The target was glutaredoxin from Halobacillus: MADVVLFSKKNCGLCDEVRELLSLFEVSIKELDIEKDPVLQEKYMLEIPVVKIGGEELDYRSIDYFELEKRLQ

The starting antibody Fv, numbered sequentially along each chain, was: VH: QVQLQQPGAELVKPGASVKLSCKASGYTFTGSNMHWVKQRPGRGLEWIGRINPKKGETAYNEKFKSKATLTVDKPSSTAYMALSSLTSADSAVYYCARFIFNPSFSGRYWGQGTTLTVSS VL: QAVVTQESALTTSPGETVTLTCRSSTGAITIDHSPNWVQEKPDHLFTGLIGGILAPSPGVPARFSGSLIGDKAALTITGGQTEDEAIYFCALRLNGQWVFGGGTKLTVL

Here is the predicted structure of the unmutated complex.
């Protein structure tokens, strides 16, 4: 089971930045392309990138190193 | 507070190599990716690449893949960019920069640049 | 290869509102392209102003704001000051790479 789920899509510069930010942590990442699942697309289309850690979701407005550090370390 | 310290100038001959340094302080070095940017007069800015200082992973602008090599030394909190096979086209100011995704919680910071002159 | 285009120069006066624009050869700029704005002042002094979510960096004066207008990214300076005379670059994240515009020289007279 992955430590972090990243909801993203292709050709998403913000998603690239969040992926690069997550790589600063020693965690496993499962990335889900929302465009491959209509349910995910409807839920996350306006919110990606979204990071899910345990039961909590952070959208791009809330993601930074400090907020991730609090939850992953 | 956050500082990225770079040497002011380097003078090298064509065909040589150079290793430019960027010493970071005022933040956790492994908590931010380090980027390198080239500026030539009248030509704006070109992104060279980035390095993950925790894992050493890199990504490069395709234009610079055979020119630049990015490394870090964690104990000294220093990032390096090696430039090889220097020509006059490599004469430029080179910056290291701390790019952060969400600046609402932390800002972006740039070194003051190293002026590289490649001259016979 | 993607090209990011900005006005080469603009002139404004203290107290006036000025808008700088940024256009991509790849099409309309969206939040997905992480449009960033960076200020260069004399002596190679670079400061990040606006990050990829169009939010200002901590400590950036409130007169600076980022937005998307039509197909372009925009930096608006509301009530410009003489110290805002600088070169302003936009940067976009395109195909996994950062691409800078040519920069806009803003003169405040």
């Amino acid at each position: 089971m992955a430590d972090v789920v990243l909801f993203s899509k292709k050709n998403c510069g913000l998603c690239d930045e969040v992926r690069e930010l997550l790589s600063l942590f020693e965690v496993s990442i499962k990335e889900l392309d929302i465009e491959k699942d209509p349910v995910l697309q409807e839920k996350y289309m306006l919110e990606i990138p979204v990071v899910k850690i345990g039961g909590e979701e952070l959208d791009y407005r809330s993601i930074d190193y400090f907020e991730l550090e609090k939850r992953l370390q | 507070q956050v500082q990225l310290q770079q040497p002011g100038a380097e003078l090298v001959k064509p065909g040589a190599s150079v290793k430019l340094s960027c010493k970071a302080s005022g933040y956790t070095f492994t908590g931010s990716n380090m980027h390198w940017v080239k500026q030539r007069p009248g030509r704006g800015l070109e992104w060279i690449g980035r390095i993950n200082p925790k894992k050493g992973e890199t990504a490069y602008n395709e234009k610079f893949k055979s020119k630049a090599t990015l490394t870090v030394d964690k104990p000294s909190s220093t990032a390096y960019m090696a430039l090889s096979s220097l020509t006059s086209a490599d004469s430029a100011v080179y910056y290291c920069a701390r790019f952060i995704f969400n600046p609402s919680f932390s800002g972006r910071y740039w070194g003051q640049g190293t002026t590289l002159t490649v001259s016979s | 290869q993607a090209v990011v285009t900005q006005e080469s120069a603009l002139t404004t006066s203290p107290g006036e509102t000025v808008t700088l624009t940024c256009r991509s050869s790849t099409g309309a700029i969206t939040i997905d392209h992480s449009p960033n704005w960076v200020q260069e002042k004399p002596d190679h002094l670079f400061t990040g102003l606006i990050g990829g979510i169009l939010a200002p960096s901590p400590g950036v004066p409130a007169r600076f704001s980022g937005s998307l207008i039509g197909d372009k990214a925009a930096l608006t300076i509301t009530g410009g000051q003489t110290e805002d005379e600088a070169i302003y670059f936009c940067a976009l994240r395109l195909n996994g790479q950062w691409v800078f515009g040519g920069g806009t020289k803003l003169t405040v007279l």

Every structure and effect on binding reported here was computed rather than measured.

The first trial made the edit light Gly96Arg in CDR-L3, where glycine grazed target Asp16. The variant ranked level with the starting design, which remained the template, the best design so far. Arginine formed a salt bridge with target Asp16 but lay near target Arg19, so attraction and repulsion may have cancelled.

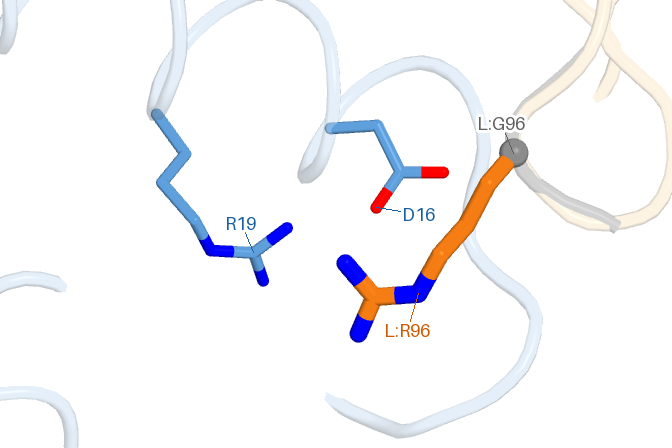
Light Gly96Arg is shown with the old residue in gray, the new in orange, and target Asp16 and Arg19 in blue. Throughout, dashed lines are the polar contacts of just the one model drawn; the text goes by what most predictions agree on, which may be fewer bonds.

Heavy Asn33Asp (CDR-H1) was paired with light Asp32Phe (CDR-L1). The asparagine had hydrogen-bonded to the target Glu20 backbone, while light Asp32 had made a salt bridge with target Lys9 and backbone hydrogen bonds with target Gly13 and Leu14. Predicted affinity decreased sharply. The complex could not be modelled reliably, leaving the cause unresolved.

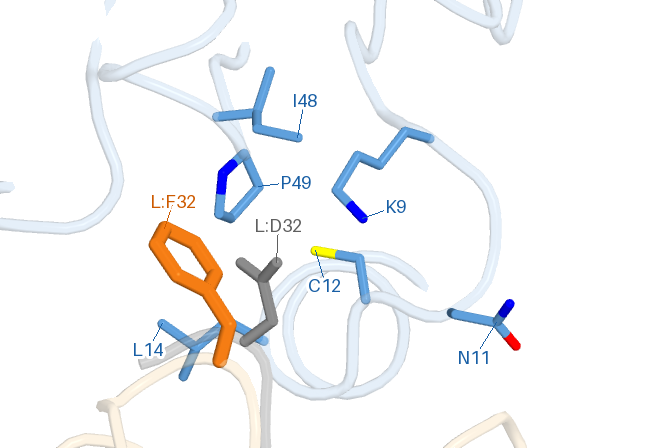
Light Asp32Phe is shown with target Lys9, Cys12, Leu14 and Ile48.

Heavy Thr30Tyr (CDR-H1) and heavy Pro53Val (CDR-H2) replaced two residues that brushed target Leu24. The pair scored far below the template. Tyrosine only skimmed target Leu24 and Tyr65, and valine made no lasting contact. These small differences did not explain the drop.

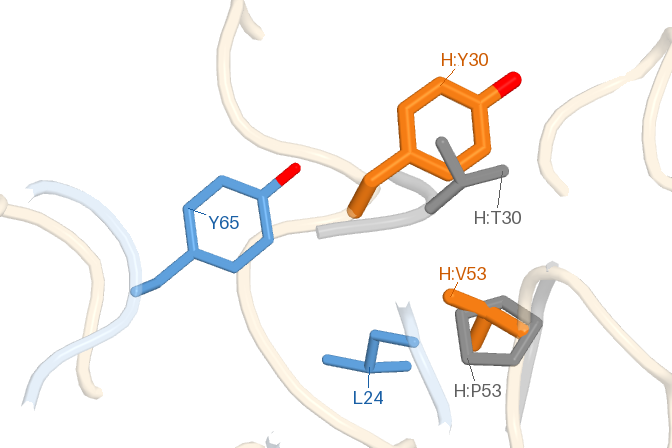
Heavy Thr30Tyr and Pro53Val appear with target Leu24 and Tyr65.

Heavy Gly31Thr altered a CDR-H1 residue in marginal contact with target Leu24 and Tyr65. It ranked higher and became the template. Threonine packed against target Tyr65, probably giving the aromatic ring a surface that glycine could not supply.

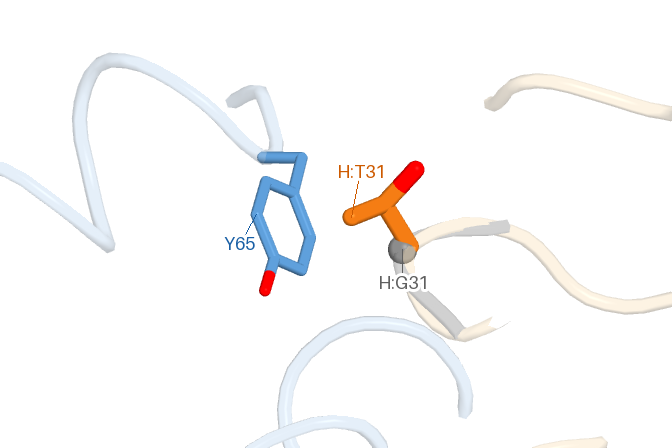
Heavy Gly31Thr is shown with target Tyr65.

Heavy Pro103Ala changed a CDR-H3 residue without a stable target contact. Predicted affinity was essentially unchanged, and the edit was not kept. Alanine likewise found no partner. Light Arg93 gained a salt bridge with target Asp16 while heavy Phe105 left target Asp64, possibly an even trade.

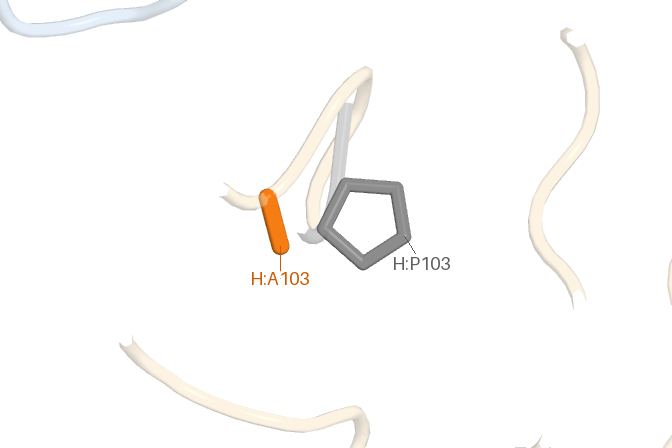
Heavy Pro103Ala is shown with no target residue near enough to draw.

The next trial combined heavy Thr31Leu, at the contact with target Tyr65, and heavy Lys55Ala in CDR-H2, where lysine hydrogen-bonded to the backbone of target Ser23 and Phe25. It ranked much lower. Leucine still met the tyrosine, but alanine lost both bonds, a plausible cost that this trial alone could not isolate.

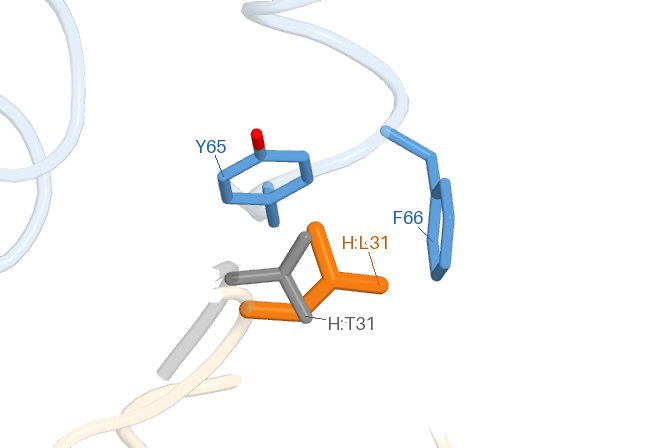
Heavy Thr31Leu appears with target Tyr65 and Phe66.

Heavy Phe101Met and Asn102Tyr were made together in CDR-H3. Phenylalanine had rested against target Leu14, Glu17, Val18, Tyr60 and Ile63, and asparagine had hydrogen-bonded to the target Arg61 backbone. The combination was computed to be unfavorable. Methionine retained only target Val18 and Tyr60, and tyrosine grazed Ile63, suggesting poorer coverage of this largely hydrophobic patch.

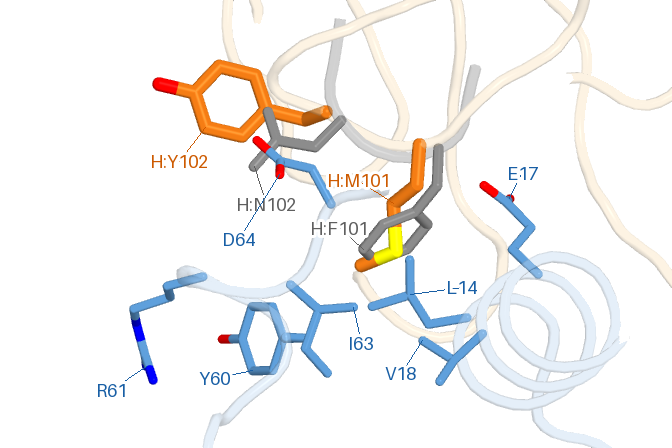
Heavy Phe101Met and Asn102Tyr appear with target Leu14, Val18, Tyr60, Arg61 and Ile63.

Heavy Pro53Phe, beside target Leu24, accompanied light Asp32Ser, at the salt bridge with target Lys9. Predicted affinity decreased greatly. Phenylalanine did not engage the target, and serine lost the bridge while keeping the backbone bonds to target Gly13 and Leu14. Either edit could have been responsible.

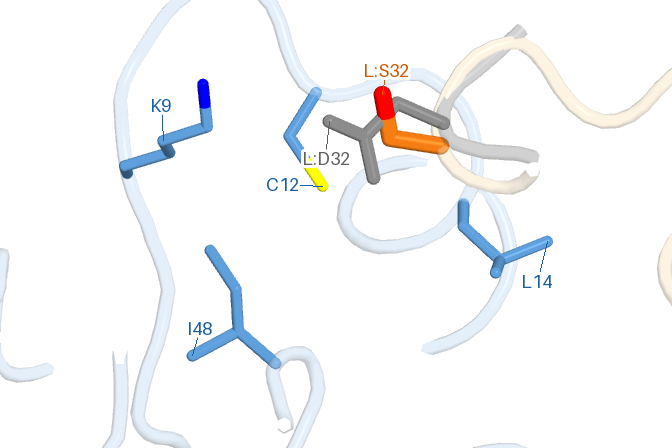
Light Asp32Ser is shown with target Lys9, Cys12, Leu14 and Ile48.

Heavy Phe101Met, on the hydrophobic patch, was then paired with light Gly96Asp, beside target Asp16. The variant scored below the template. Methionine lost target Ile63, and aspartate made a backbone hydrogen bond to target Asp16 but brought negative charge near Asp16 and Glu20. Both reduced packing and repulsion may have contributed.

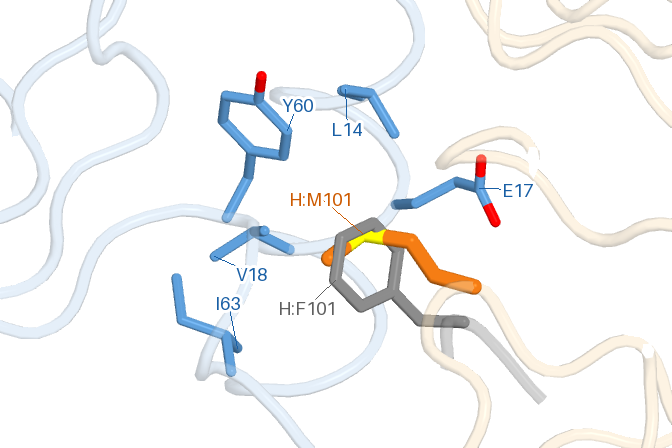
Heavy Phe101Met appears with target Leu14, Glu17, Val18, Tyr60 and Ile63.

Heavy Asn33Gln was combined with light Arg93Trp (CDR-L3). In this template, asparagine lightly touched target Glu20 and Leu24, while arginine lay against target Gly13 and formed a salt bridge with Glu20. The result was computed to be strongly unfavorable. Glutamine hydrogen-bonded to target Glu20 and Ser23, and tryptophan to Asp16, but these neutral contacts perhaps could not replace a positive charge on an acidic helix.

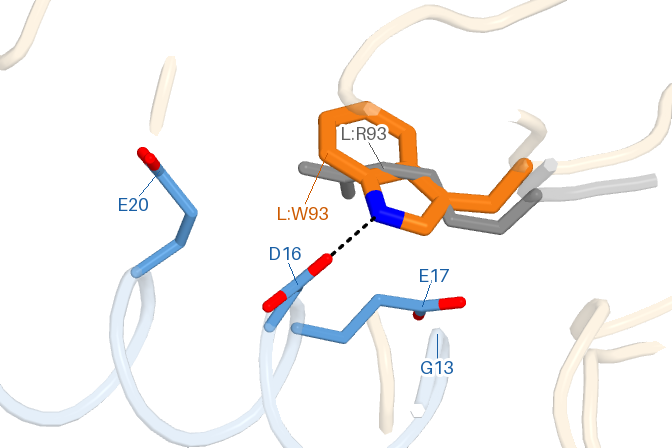
Light Arg93Trp is shown with target Gly13, Asp16, Glu17 and Glu20.

Heavy Thr31Leu was next made alone, replacing the threonine against target Tyr65. It ranked lower. Leucine kept that contact, so the smaller, polar threonine presumably fitted better. The steeper fall when heavy Lys55Ala was included suggested that the lysine also mattered.

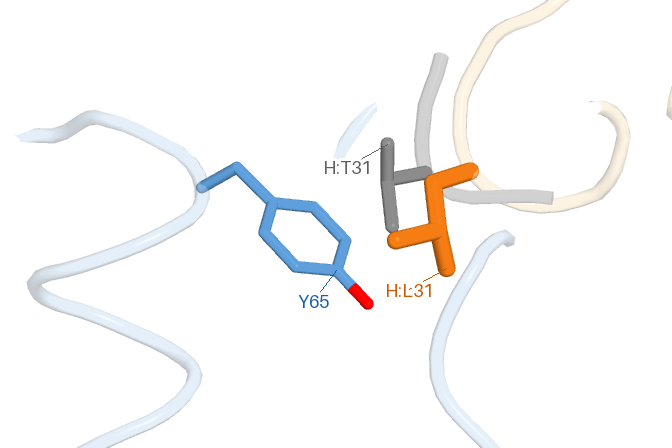
Heavy Thr31Leu is shown with target Tyr65.

Heavy Asn102Gly and light Asp32Ser replaced the partners of the target Arg61 backbone and target Lys9, respectively. Predicted affinity increased, and both edits entered the template. Serine preserved the backbone bonds to target Gly13 and Leu14. Glycine scarcely reached the target and heavy Phe105 left target Asp64, but heavy Pro103 settled against target Arg61 and Asp64, and light Arg93 added a salt bridge with target Asp16. Glycine may have let CDR-H3 reseat, although neither edit was tested alone.

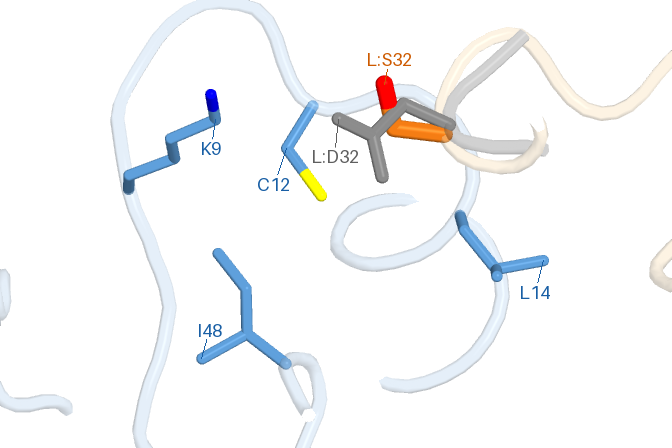
Light Asp32Ser appears with target Lys9, Cys12, Leu14 and Ile48.

Heavy Pro53Phe alone replaced the proline bordering target Leu24. It scored below the new template. Phenylalanine found no steady partner, and contacts were lost elsewhere, including that of heavy Asn33 with target Glu20. Since every variant lacking this proline ranked lower, its rigid ring probably helped shape CDR-H2.

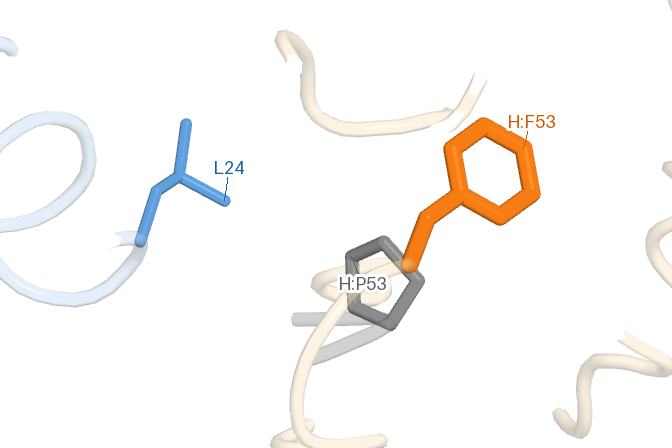
Heavy Pro53Phe is shown with target Leu24.

Heavy Asn52Gln (CDR-H2) came with light Ile53Leu (CDR-L2). Asparagine had hydrogen-bonded to the target Ser23 backbone, and isoleucine had contacted target Leu14 and Tyr60. This variant ranked lower. Both replacements kept those contacts, and glutamine added packing against target Ser23 and Leu24, but heavy Asn33 and Lys55 lost their bonds to the target backbone. The longer amide may have displaced its neighbors.

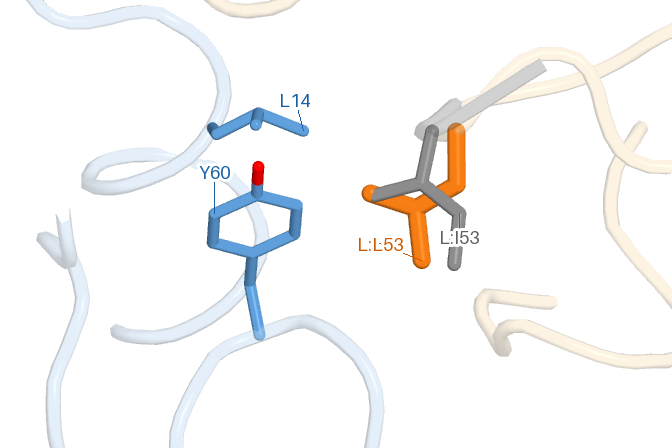
Light Ile53Leu appears with target Leu14 and Tyr60.

Light Ser32Met changed the residue whose backbone bonded to target Gly13 and Leu14. It scored on a par with the template, so serine stayed. Methionine kept those bonds and added packing against target Cys12 and Ile48, suggesting that the main chain mattered more here than extra nonpolar surface.

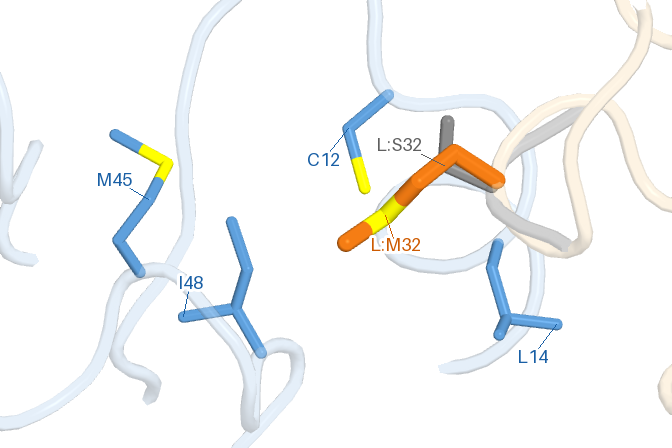
Light Ser32Met is shown with target Cys12, Leu14, Met45 and Ile48.

Heavy Asn52Pro and light Ser34Thr (CDR-L1) replaced residues hydrogen-bonded to the target Ser23 backbone and target Glu17, respectively. Predicted affinity decreased. Both bonds disappeared, as did those from heavy Asn33 to target Glu20 and heavy Lys55 to target Ser23. New contacts, including threonine against target Leu14 and a salt bridge from light Arg93 to target Glu17, apparently did not compensate.

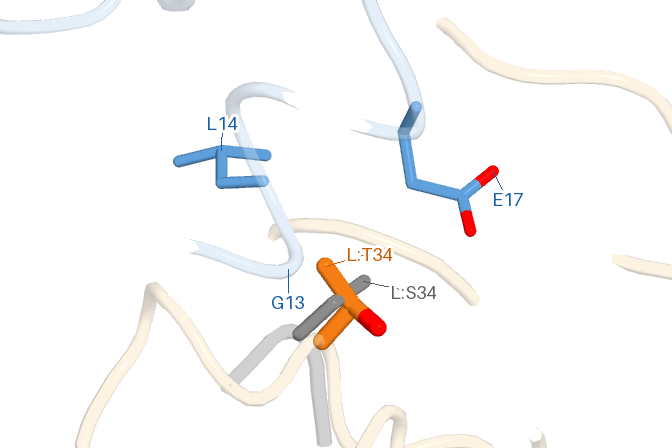
Light Ser34Thr appears with target Gly13, Leu14 and Glu17.

Light Arg93Tyr and Trp98Gln were combined in CDR-L3, where arginine formed salt bridges with target Asp16 and Glu20 and tryptophan lay against target Glu17. The variant ranked far lower. Tyrosine packed along the helix and hydrogen-bonded to target Glu20, while glutamine made no persistent contact. Loss of the charge, the tryptophan ring or both was the likely cause.

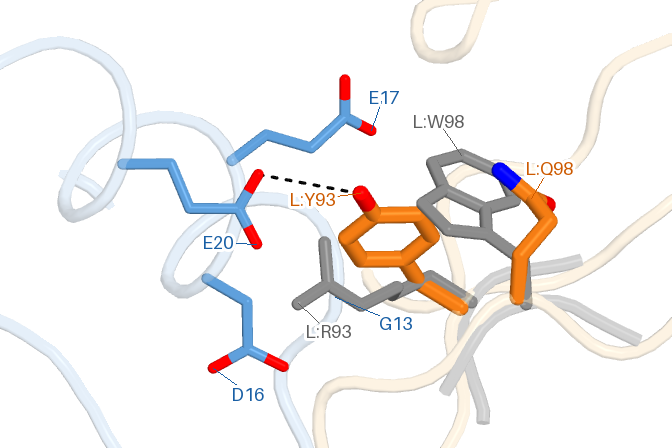
Light Arg93Tyr and Trp98Gln are shown with target Gly13, Asp16, Glu17 and Glu20.

Heavy Asn52Glu and Lys54Arg changed the CDR-H2 residues contacting the target Ser23 backbone and target Glu26, respectively. The pair was computed to be unfavorable. Glutamate packed against target Ser23 and Leu24 without a hydrogen bond, arginine bonded to the target Leu24 backbone, and heavy Lys55 lost both its bonds. Disruption of this polar network probably outweighed the gains.

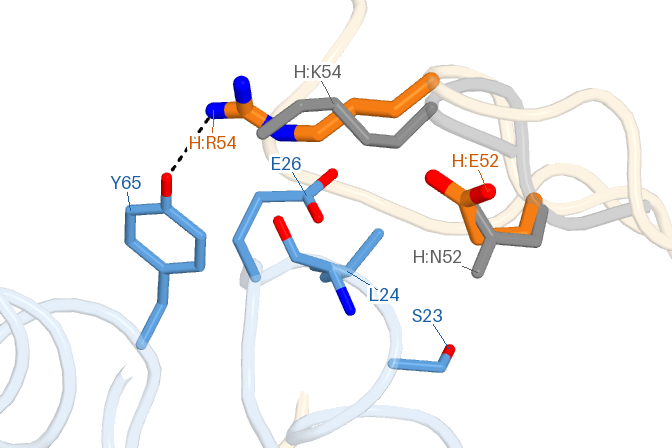
Heavy Asn52Glu and Lys54Arg appear with target Ser23, Leu24, Glu26 and Tyr65.

The best design carried heavy Gly31Thr, heavy Asn102Gly and light Asp32Ser. It scored far above the starting design and had a confidently modelled interface.

Its sequence was: VH: QVQLQQPGAELVKPGASVKLSCKASGYTFTTSNMHWVKQRPGRGLEWIGRINPKKGETAYNEKFKSKATLTVDKPSSTAYMALSSLTSADSAVYYCARFIFGPSFSGRYWGQGTTLTVSS VL: QAVVTQESALTTSPGETVTLTCRSSTGAITISHSPNWVQEKPDHLFTGLIGGILAPSPGVPARFSGSLIGDKAALTITGGQTEDEAIYFCALRLNGQWVFGGGTKLTVL

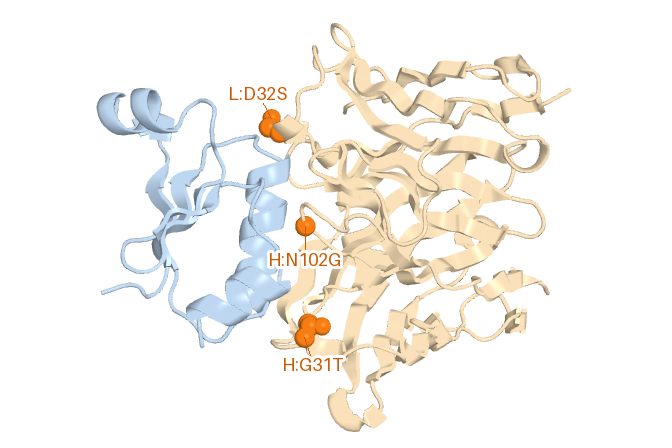
The final complex is shown with the target in pale blue, the binder in pale orange and the changed side chains as orange spheres.

Overall, the predictions favored positive charge facing the target's acidic helix, with heavy Arg50 at target Glu20 and light Arg93 at target Asp16 and Glu20. Target Glu17 was met by the hydroxyl of light Ser34 and the ring of light Trp98. The patch around target Leu14, Val18 and Tyr60 suited aromatic heavy Phe101, supported by aliphatic light Ile31 and Ile53. The target backbone from Glu20 to Phe25 called for the hydrogen-bond donors heavy Asn33, Asn52 and Lys55, with heavy Pro53 retained. A compact threonine was preferred at heavy position 31, against target Tyr65, and small residues at heavy 102 and light 32 were favored as a pair.

The predictions argued against replacing heavy Asn52 or Pro53, exchanging light Arg93 for a neutral aromatic, and adding acids near target Asp16 and Glu20, although most of this evidence came from paired edits. Extra contacts from larger side chains brought no predicted gain when the existing polar network was disturbed.